# Editing a nanobody against a RelE/StbE family toxin

The surface this nanobody covers is a largely hydrophobic helix face with a glutamate toward one end, together with a neighboring strand and the N-terminal tail. It belongs to the target, a bacterial mRNA interferase toxin of the RelE/StbE family, from a type II toxin-antitoxin system.

Target sequence: MAAYRVVLTPAAERQLAKMPHQAREMVAAVLVALGTNPRPTGCIKLSGTEDLWRIRVRQYRVIYQILDAELIVTIVKVGDRKDVYR

Starting nanobody: EVQLVESGGGLVQAGGSLRLFCAASGFTLSNLWIAWLRQAPGKRREWVALIKDSGSTYYADSVKDRFTISRDNAKNTVSLQMNSLKPEDTAIYFCARYYRYNPTLWGQGTQVTVSS

This is the structural model for those sequences.
């Protein structure tokens, strides 16, 4: 049964760990869901030199990359919208 | 042998209710992440509900306020109560054990068919 493997960069791990507990749990559910559908309603492909995607979780953003051939979703950054693009 | 077995699927009219069960053998469900997923004909498998080790529950927007996931540690089961069923809920429903964000064990699935 084909599903995407969800992996986090060390930066995304640190950013997730710094979130309030409730926000961290909500983001965790979103990450589980991305493994079954990496392009859900509300995702946006970000412009630039990398194939990056974004989805919103309340005031937070999840920035991720989709590797369709390998069936991998890499979570690159997670954070408040004012901080996540740095 | 380690396995998950789903039960409780069947045919139900739109607006009706159904309860699914996921029973674990060979391991204990307590303190684990358990999810329900579903796959409709011709569609990719989608996540439906999650119960975390903490007992916190989360739902896909399409089922929020209609479905309830719960865990019974004494019976070593997880259940999915499905209310106000719609034809678009028709699918094979799977339970899965997760480690962090990825599944590590799947059940065989149980069919749910919602007629209009």
């Amino acid at each position: 049964m084909a599903a995407y493997r969800v992996v986090l960069t060390p930066a995304a791990e640190r950013q997730l760990a710094k979130m309030p507990h409730q926000a961290r749990e909500m983001v965790a559910a979103v990450l589980v869901a991305l493994g079954t559908n990496p392009r859900p309603t509300g995702c946006i492909k970000l412009s630039g030199t990398e194939d990056l995607w974004r989805i919103r979780v309340r005031q937070y953003r999840v920035i991720y990359q989709i590797l369709d051939a390998e069936l991998i979703v890499t979570i690159v950054k997670v954070g408040d919208r004012k901080d996540v693009y740095r | 042998e380690v396995q998950l077995v789903e039960s409780g699927g069947g045919l139900v009219q739109a607006g009706g209710s159904l309860r699914l069960f996921c029973a674990a053998s060979g391991f204990t469900l307590s303190n684990l992440w358990i999810a329900w997923l579903r796959q409709a004909p011709g569609k990719r498998r989608e996540w439906v509900a999650l119960i975390k080790d903490s007992g916190s529950t989360y739902y896909a927007d399409s089922v929020k306020d209609r479905f309830t996931i719960s865990r019974d540690n004494a019976k070593n089961t997880v259940s999915l109560q499905m209310n106000s069923l719609k034809p678009e809920d028709t699918a094979i429903y799977f339970c899965a054990r997760y480690y962090r964000y990825n599944p590590t064990l799947w059940g065989q699935g149980t069919q749910v068919t919602v007629s209009s």

All structures and binding effects here are computed, and none of these binders has been made or measured. Residues are numbered sequentially along each chain, not by an antibody scheme. Each mutant is built from and compared with the template, meaning the best design so far.

## 1. L32→Y

Binder L32, in CDR1, makes no steady contact with the target. Is L32→Y likely to reinforce the interaction?

Result: No, it is likely left as is, and the template stands. The tyrosine finds no lasting partner either, which probably explains the indifference.

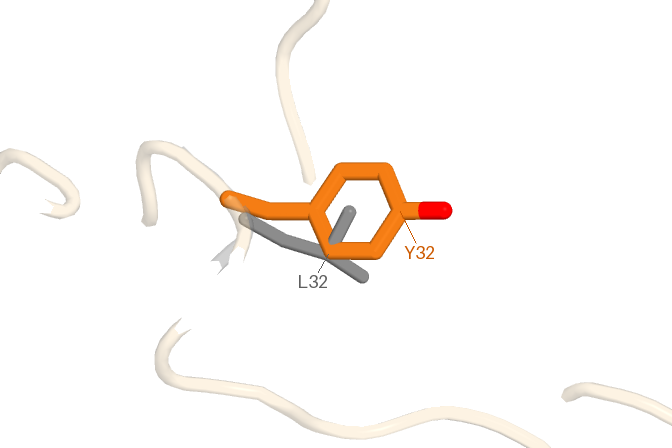
L32→Y, with no target residue near enough to draw; close-ups show the old side chain in gray, the new one in orange and any target residues in blue. The close-ups each come from a single predicted structure, whose polar contacts are dashed; the discussion ignores those that don't recur across predictions.

## 2. N102→R

Binder N102, in CDR3, rests against target R5 and V6 and hydrogen-bonds to the V6 backbone. Would N102→R help or hurt the interaction?

Result: It is predicted to hurt badly and is dropped. No reliable bound structure emerges. A plausible reason is that arginine is too long for this spot and brings positive charge close to target R5.

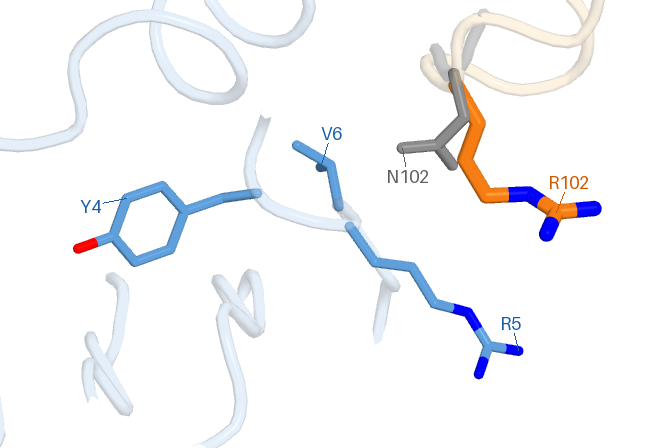
N102→R beside target Y4, R5 and V6.

## 3. L50→F and N102→D

Binder L50, in CDR2, touches target A29, while binder N102 holds the target strand at R5 and V6. Should I worry about what L50→F with N102→D does to binding?

Result: Yes, binding is predicted to worsen greatly, and neither edit is kept. The mutant cannot be placed on the target with confidence. The ring may crowd the helix, or aspartate may suit the strand poorly, but the two effects cannot be separated.

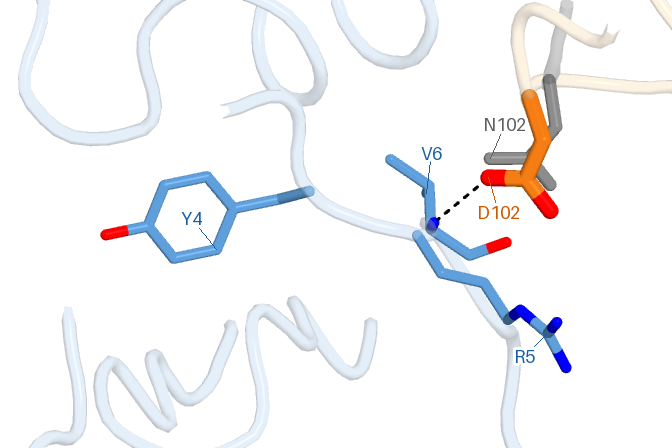
N102→D beside target Y4, R5 and V6.

## 4. L29→V and Y58→F

Binder L29, in CDR1, has no lasting target contact. Binder Y58, in CDR2, lies against target E25, M26 and A29 and hydrogen-bonds to E25. I'm deciding whether to order L29→V with Y58→F: does it bind better or worse than the template?

Result: Better; predicted binding improves, and both edits enter the template. Phenylalanine loses the hydrogen bond but keeps the packing, and binder S54 now bonds to target E25. The tyrosine hydroxyl thus seems dispensable, though neither edit can claim the gain alone.

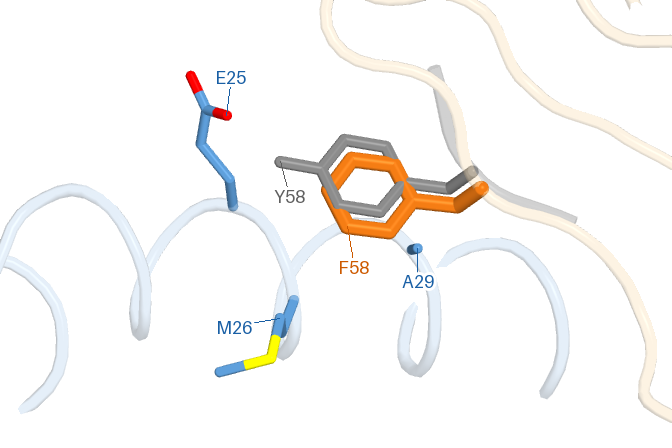
Y58→F beside target E25, M26 and A29.

## 5. N102→S

Binder N102 still touches target R5 and V6 and bonds to the V6 backbone. If we introduce N102→S, should we expect the binder to improve?

Result: No, expect a steep decline, so asparagine stays. Serine keeps the backbone bond and the R5 contact but no longer packs against V6, and binder S54 loses its bond to target E25. The backbone bond alone appears insufficient without asparagine's close fit.

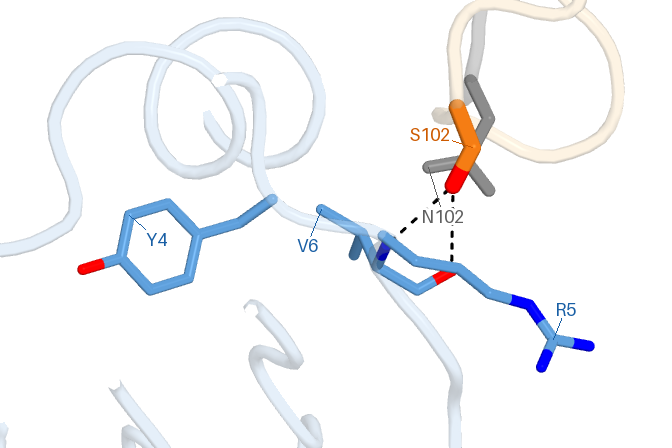
N102→S beside target Y4, R5 and V6.

## 6. L50→E and S54→G

In the binder's CDR2, L50 sits against target A29 and S54 hydrogen-bonds to target E25. Before I put L50→E with S54→G on the order sheet, does the pair hurt binding?

Result: Yes, predicted binding suffers severely, and both are discarded. There is no trustworthy model of the complex. Burying a carboxylate against a hydrophobic helix face is a likely cost, although glycine also removes a hydroxyl and may loosen the loop.

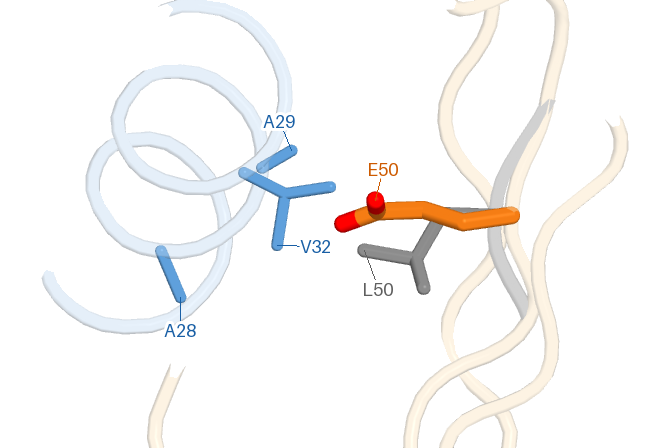
L50→E laid onto the earlier design's pose, with target A28, A29 and V32.

## 7. S56→A

Binder S56, in CDR2, also hydrogen-bonds to target E25. Is the interaction likely to be reinforced by S56→A?

Result: No, it is predicted to stay much the same, and the template keeps serine. Alanine only grazes E25. The lost bond seems to be worth little, perhaps because water or binder S54 can satisfy the glutamate.

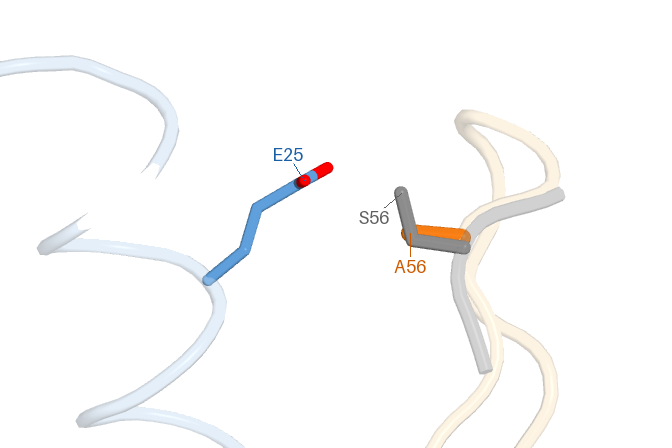
S56→A beside target E25.

## 8. S54→T and Y101→D

Binder S54 bonds to target E25. Binder Y101, in CDR3, lies between strand and helix, against target V6, L8, A28, L31 and V32. Would S54→T with Y101→D help or hurt?

Result: The pair is predicted to hurt greatly and is set aside. No dependable binding arrangement is found. The likelier cause is aspartate, which offers a short, charged side chain to a hydrophobic patch, but this mutant does not isolate it.

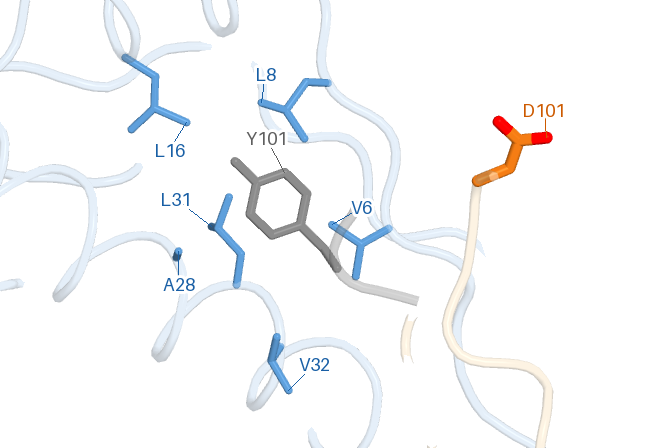
Y101→D laid onto the earlier design's pose, with target V6, L8, L16, A28, L31 and V32.

## 9. F58→H

Binder F58 covers target E25, M26 and A29. Should I worry about what F58→H does to binding?

Result: No, it seems to leave predicted binding alone, and phenylalanine stays. Histidine still meets E25 and A29 but not M26, suggesting that the methionine contact is not essential and that a more polar ring is acceptable.

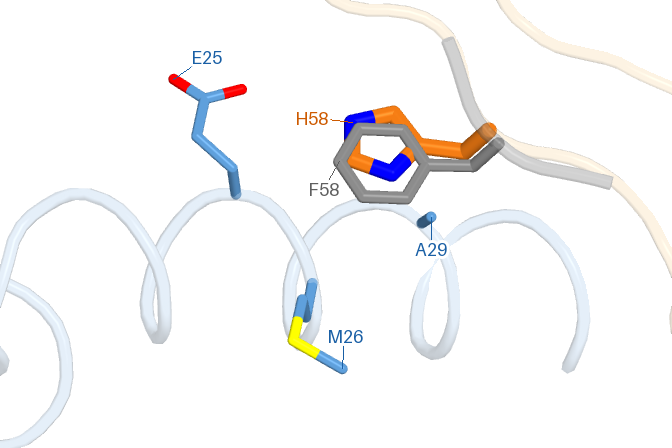
F58→H beside target E25, M26 and A29.

## 10. T104→E

Binder T104, in CDR3, has no persistent contact with the target. If I order the T104→E mutant, will it bind better or worse than the template?

Result: Better; computed binding improves, and the edit joins the template. Glutamate makes no persistent target contact either, so the contacts do not explain the gain.

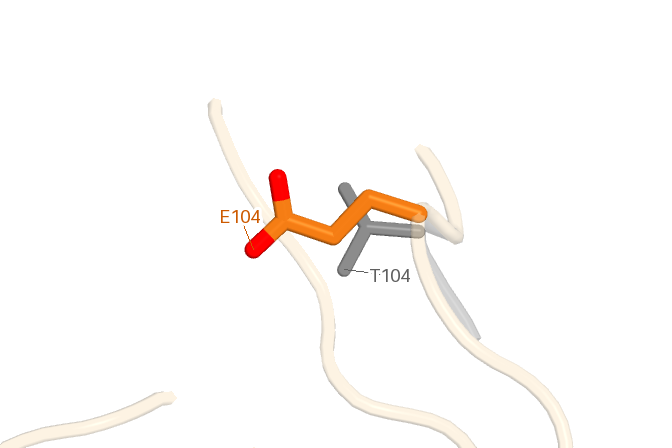
T104→E, with no target residue near enough to draw.

## 11. Y101→I

Binder Y101 nestles among target V6, L8, A28, L31 and V32. If we introduce Y101→I, should we expect an improvement?

Result: No, expect a large decline, so tyrosine remains. Isoleucine reaches the same residues except A28. Elsewhere, binder W47 loses a contact with target V32, and binder S54 and S56 lose their bonds to target E25. A branched side chain may seat the whole nanobody differently from a flat ring.

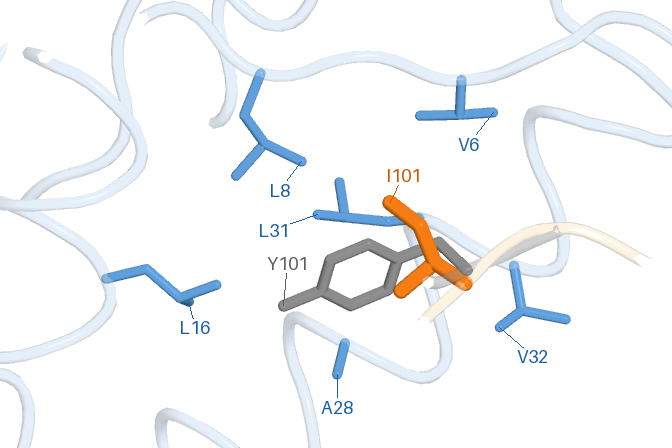
Y101→I among target V6, L8, L16, A28, L31 and V32.

## 12. Y101→M

Binder Y101 bridges target V6 and L8 on the strand and A28, L31 and V32 on the helix. Before Y101→M goes on the order sheet, does it hurt binding?

Result: Yes, modelled binding suffers heavily, and the edit is dropped. Methionine keeps the other contacts but misses L8, and binder W47 again comes off target V32. Hydrophobicity apparently cannot replace the breadth and rigidity of the ring.

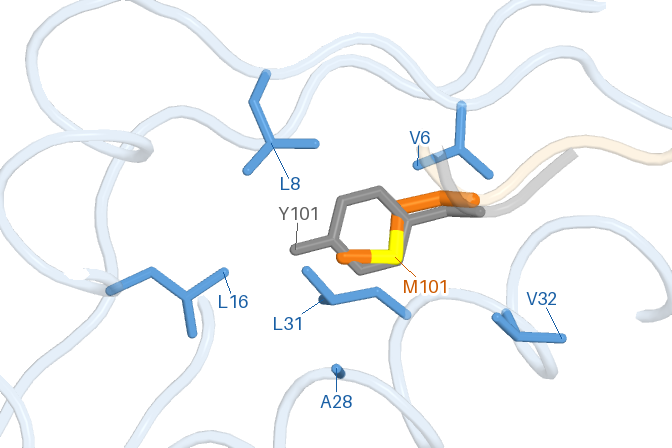
Y101→M among target V6, L8, L16, A28, L31 and V32.

## 13. K52→H and N102→D

In the template, K52 of CDR2 lies against target E25 and forms a salt bridge with it, while binder N102 holds target R5 and V6. Is K52→H with N102→D likely to reinforce the interaction?

Result: No, it is predicted to be badly undermined, and neither edit is kept. Histidine touches E25 without the salt bridge, and binder D53 now sits near that glutamate, like charge against like. Aspartate at 102 keeps the R5 contact and backbone bond but loses the V6 packing, as serine does. Either edit could contribute.

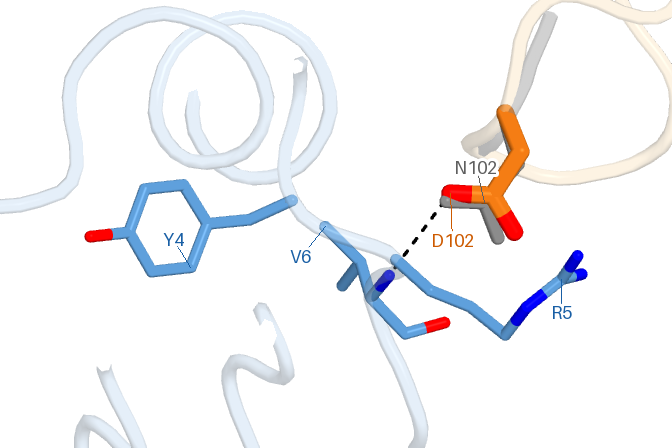
N102→D beside target Y4, R5 and V6.

## 14. Y101→A

The ring of binder Y101 spans target V6, L8, A28, L31 and V32. Would Y101→A help or hurt the interaction?

Result: It is expected to hurt a great deal, and the template is unchanged. Alanine reaches only V6 and L31. Like isoleucine and methionine, it leaves part of the patch uncovered, which suggests that full coverage matters.

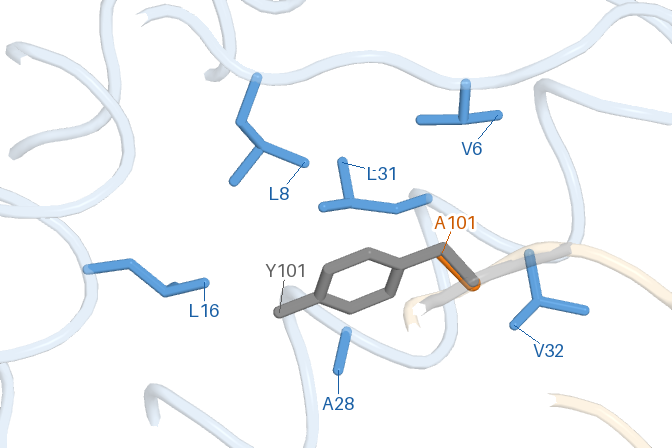
Y101→A among target V6, L8, L16, A28, L31 and V32.

## 15. K52→L

Binder K52 both presses against target E25 and pairs with its charge. Should I worry about what K52→L does to binding?

Result: No, it is predicted to enhance binding, and leucine enters the template. It still touches E25, without a salt bridge, and binder L50 gains contact with target V32. Surface salt bridges often earn little once the cost of shedding water is paid, so better nonpolar packing may outweigh the loss. The missing bridge alone is therefore unlikely to explain mutant 13.

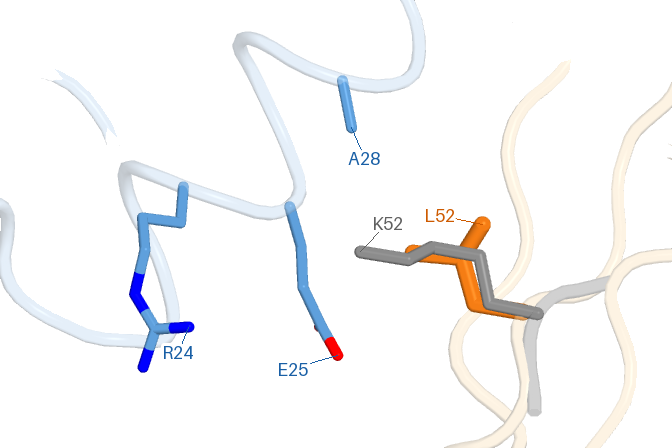
K52→L beside target R24, E25 and A28.

## 16. F58→Q

Binder F58 lies over target E25, M26 and A29. I'm weighing an order for F58→Q: does it bind better or worse than the template?

Result: Neither; predicted binding is about the same, so phenylalanine stays. Glutamine touches the same residues. Binder R44 gains packing and a hydrogen bond with target N37, and binder W47 meets target A29, while binder L50 loses target V32. These shifts may cancel, and position 58 appears not to need a ring.

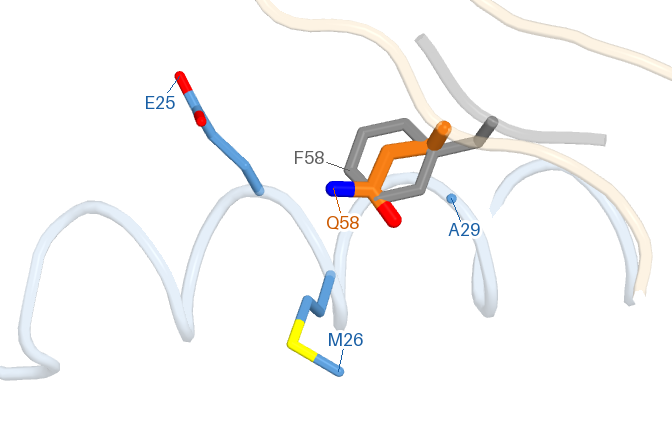
F58→Q beside target E25, M26 and A29.

## 17. L52→F

Binder L52 touches target E25. If we introduce L52→F, should we expect the binder to improve?

Result: No, expect no meaningful change, and leucine is retained. The ring keeps E25 and extends to target A28 and A29. There seems to be room for it, but the wider contact brings no predicted benefit.

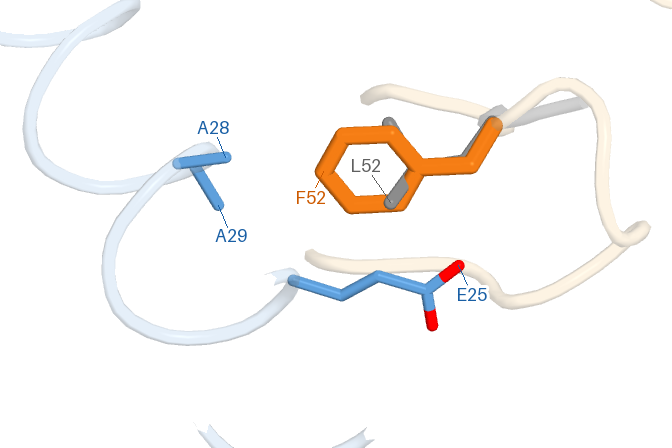
L52→F beside target E25, A28 and A29.

## 18. S54→F

Binder S54 offers a hydrogen bond to target E25. Before I add S54→F to the order sheet, does it hurt binding?

Result: No, it is essentially neutral in the prediction, and serine stays. Phenylalanine gives up the bond and leans on target H21, while binder R44 gains a hydrogen bond to target N37. The trade appears roughly even.

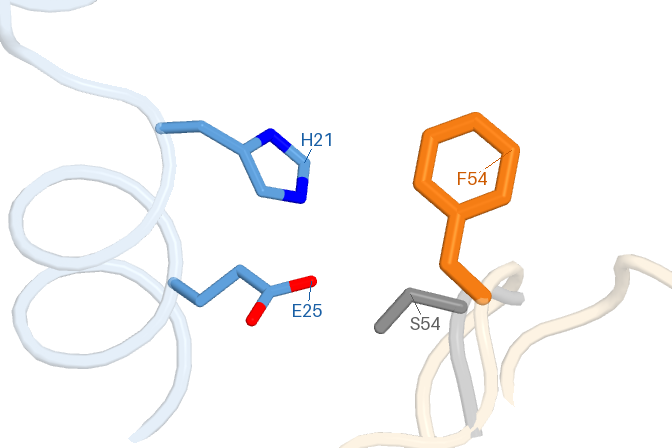
S54→F beside target H21 and E25.

## 19. G55→D

Binder G55, in CDR2, has no stable contact with the target. Is G55→D likely to reinforce the interaction?

Result: No, it is predicted to remain as it is, and glycine is kept. Aspartate does not engage the target either, probably leaving its charge in solvent.

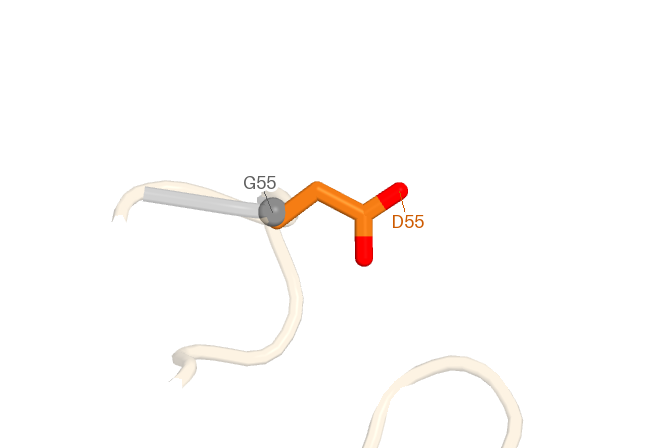
G55→D, with no target residue near enough to draw.

## Which design comes out best?

Mutant 15 does, carrying L29→V, K52→L, Y58→F and T104→E. It is predicted to bind far better than the starting nanobody, and its interface is modelled with confidence.

Final sequence: EVQLVESGGGLVQAGGSLRLFCAASGFTVSNLWIAWLRQAPGKRREWVALILDSGSTFYADSVKDRFTISRDNAKNTVSLQMNSLKPEDTAIYFCARYYRYNPELWGQGTQVTVSS

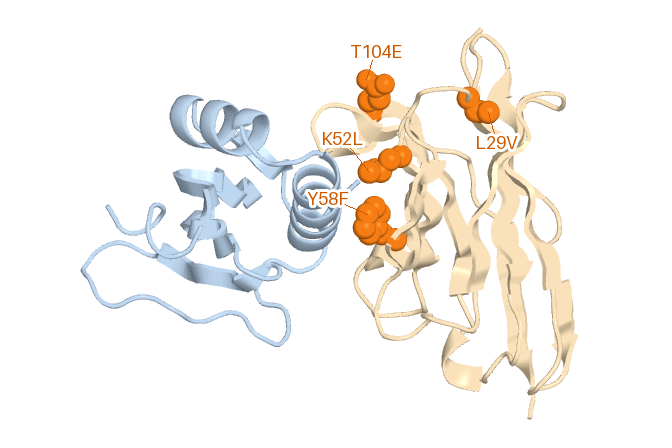
The final complex, with the target in pale blue, the binder in pale orange and the side chains that differ from the start as orange spheres.

## What does this target want from a binder?

Above all, the predictions favor keeping two neighbors in the binder's CDR3. Position 101 wants tyrosine, whose broad ring covers the hydrophobic patch of target V6, L8, A28, L31 and V32. Position 102 wants asparagine, which combines packing against target R5 and V6 with a hydrogen bond to the strand's backbone.

Along the helix, they favor nonpolar contact. Binder W33, W47, L50 and Y98 together cover target A28, A29, V32 and A33, though none is edited on its own. Binder position 52 does better with leucine than with lysine, and phenylalanine serves about as well as leucine. Binder positions 54, 56 and 58 are more forgiving, and no single hydrogen bond to target E25 appears essential. Glutamate at binder position 104 is favored for reasons the contacts do not reveal.

The predictions argue against small or aliphatic side chains at binder position 101, and against serine or arginine at 102. Aspartate at either position, and phenylalanine or glutamate at 50, also look best avoided, although each appears only alongside a second edit.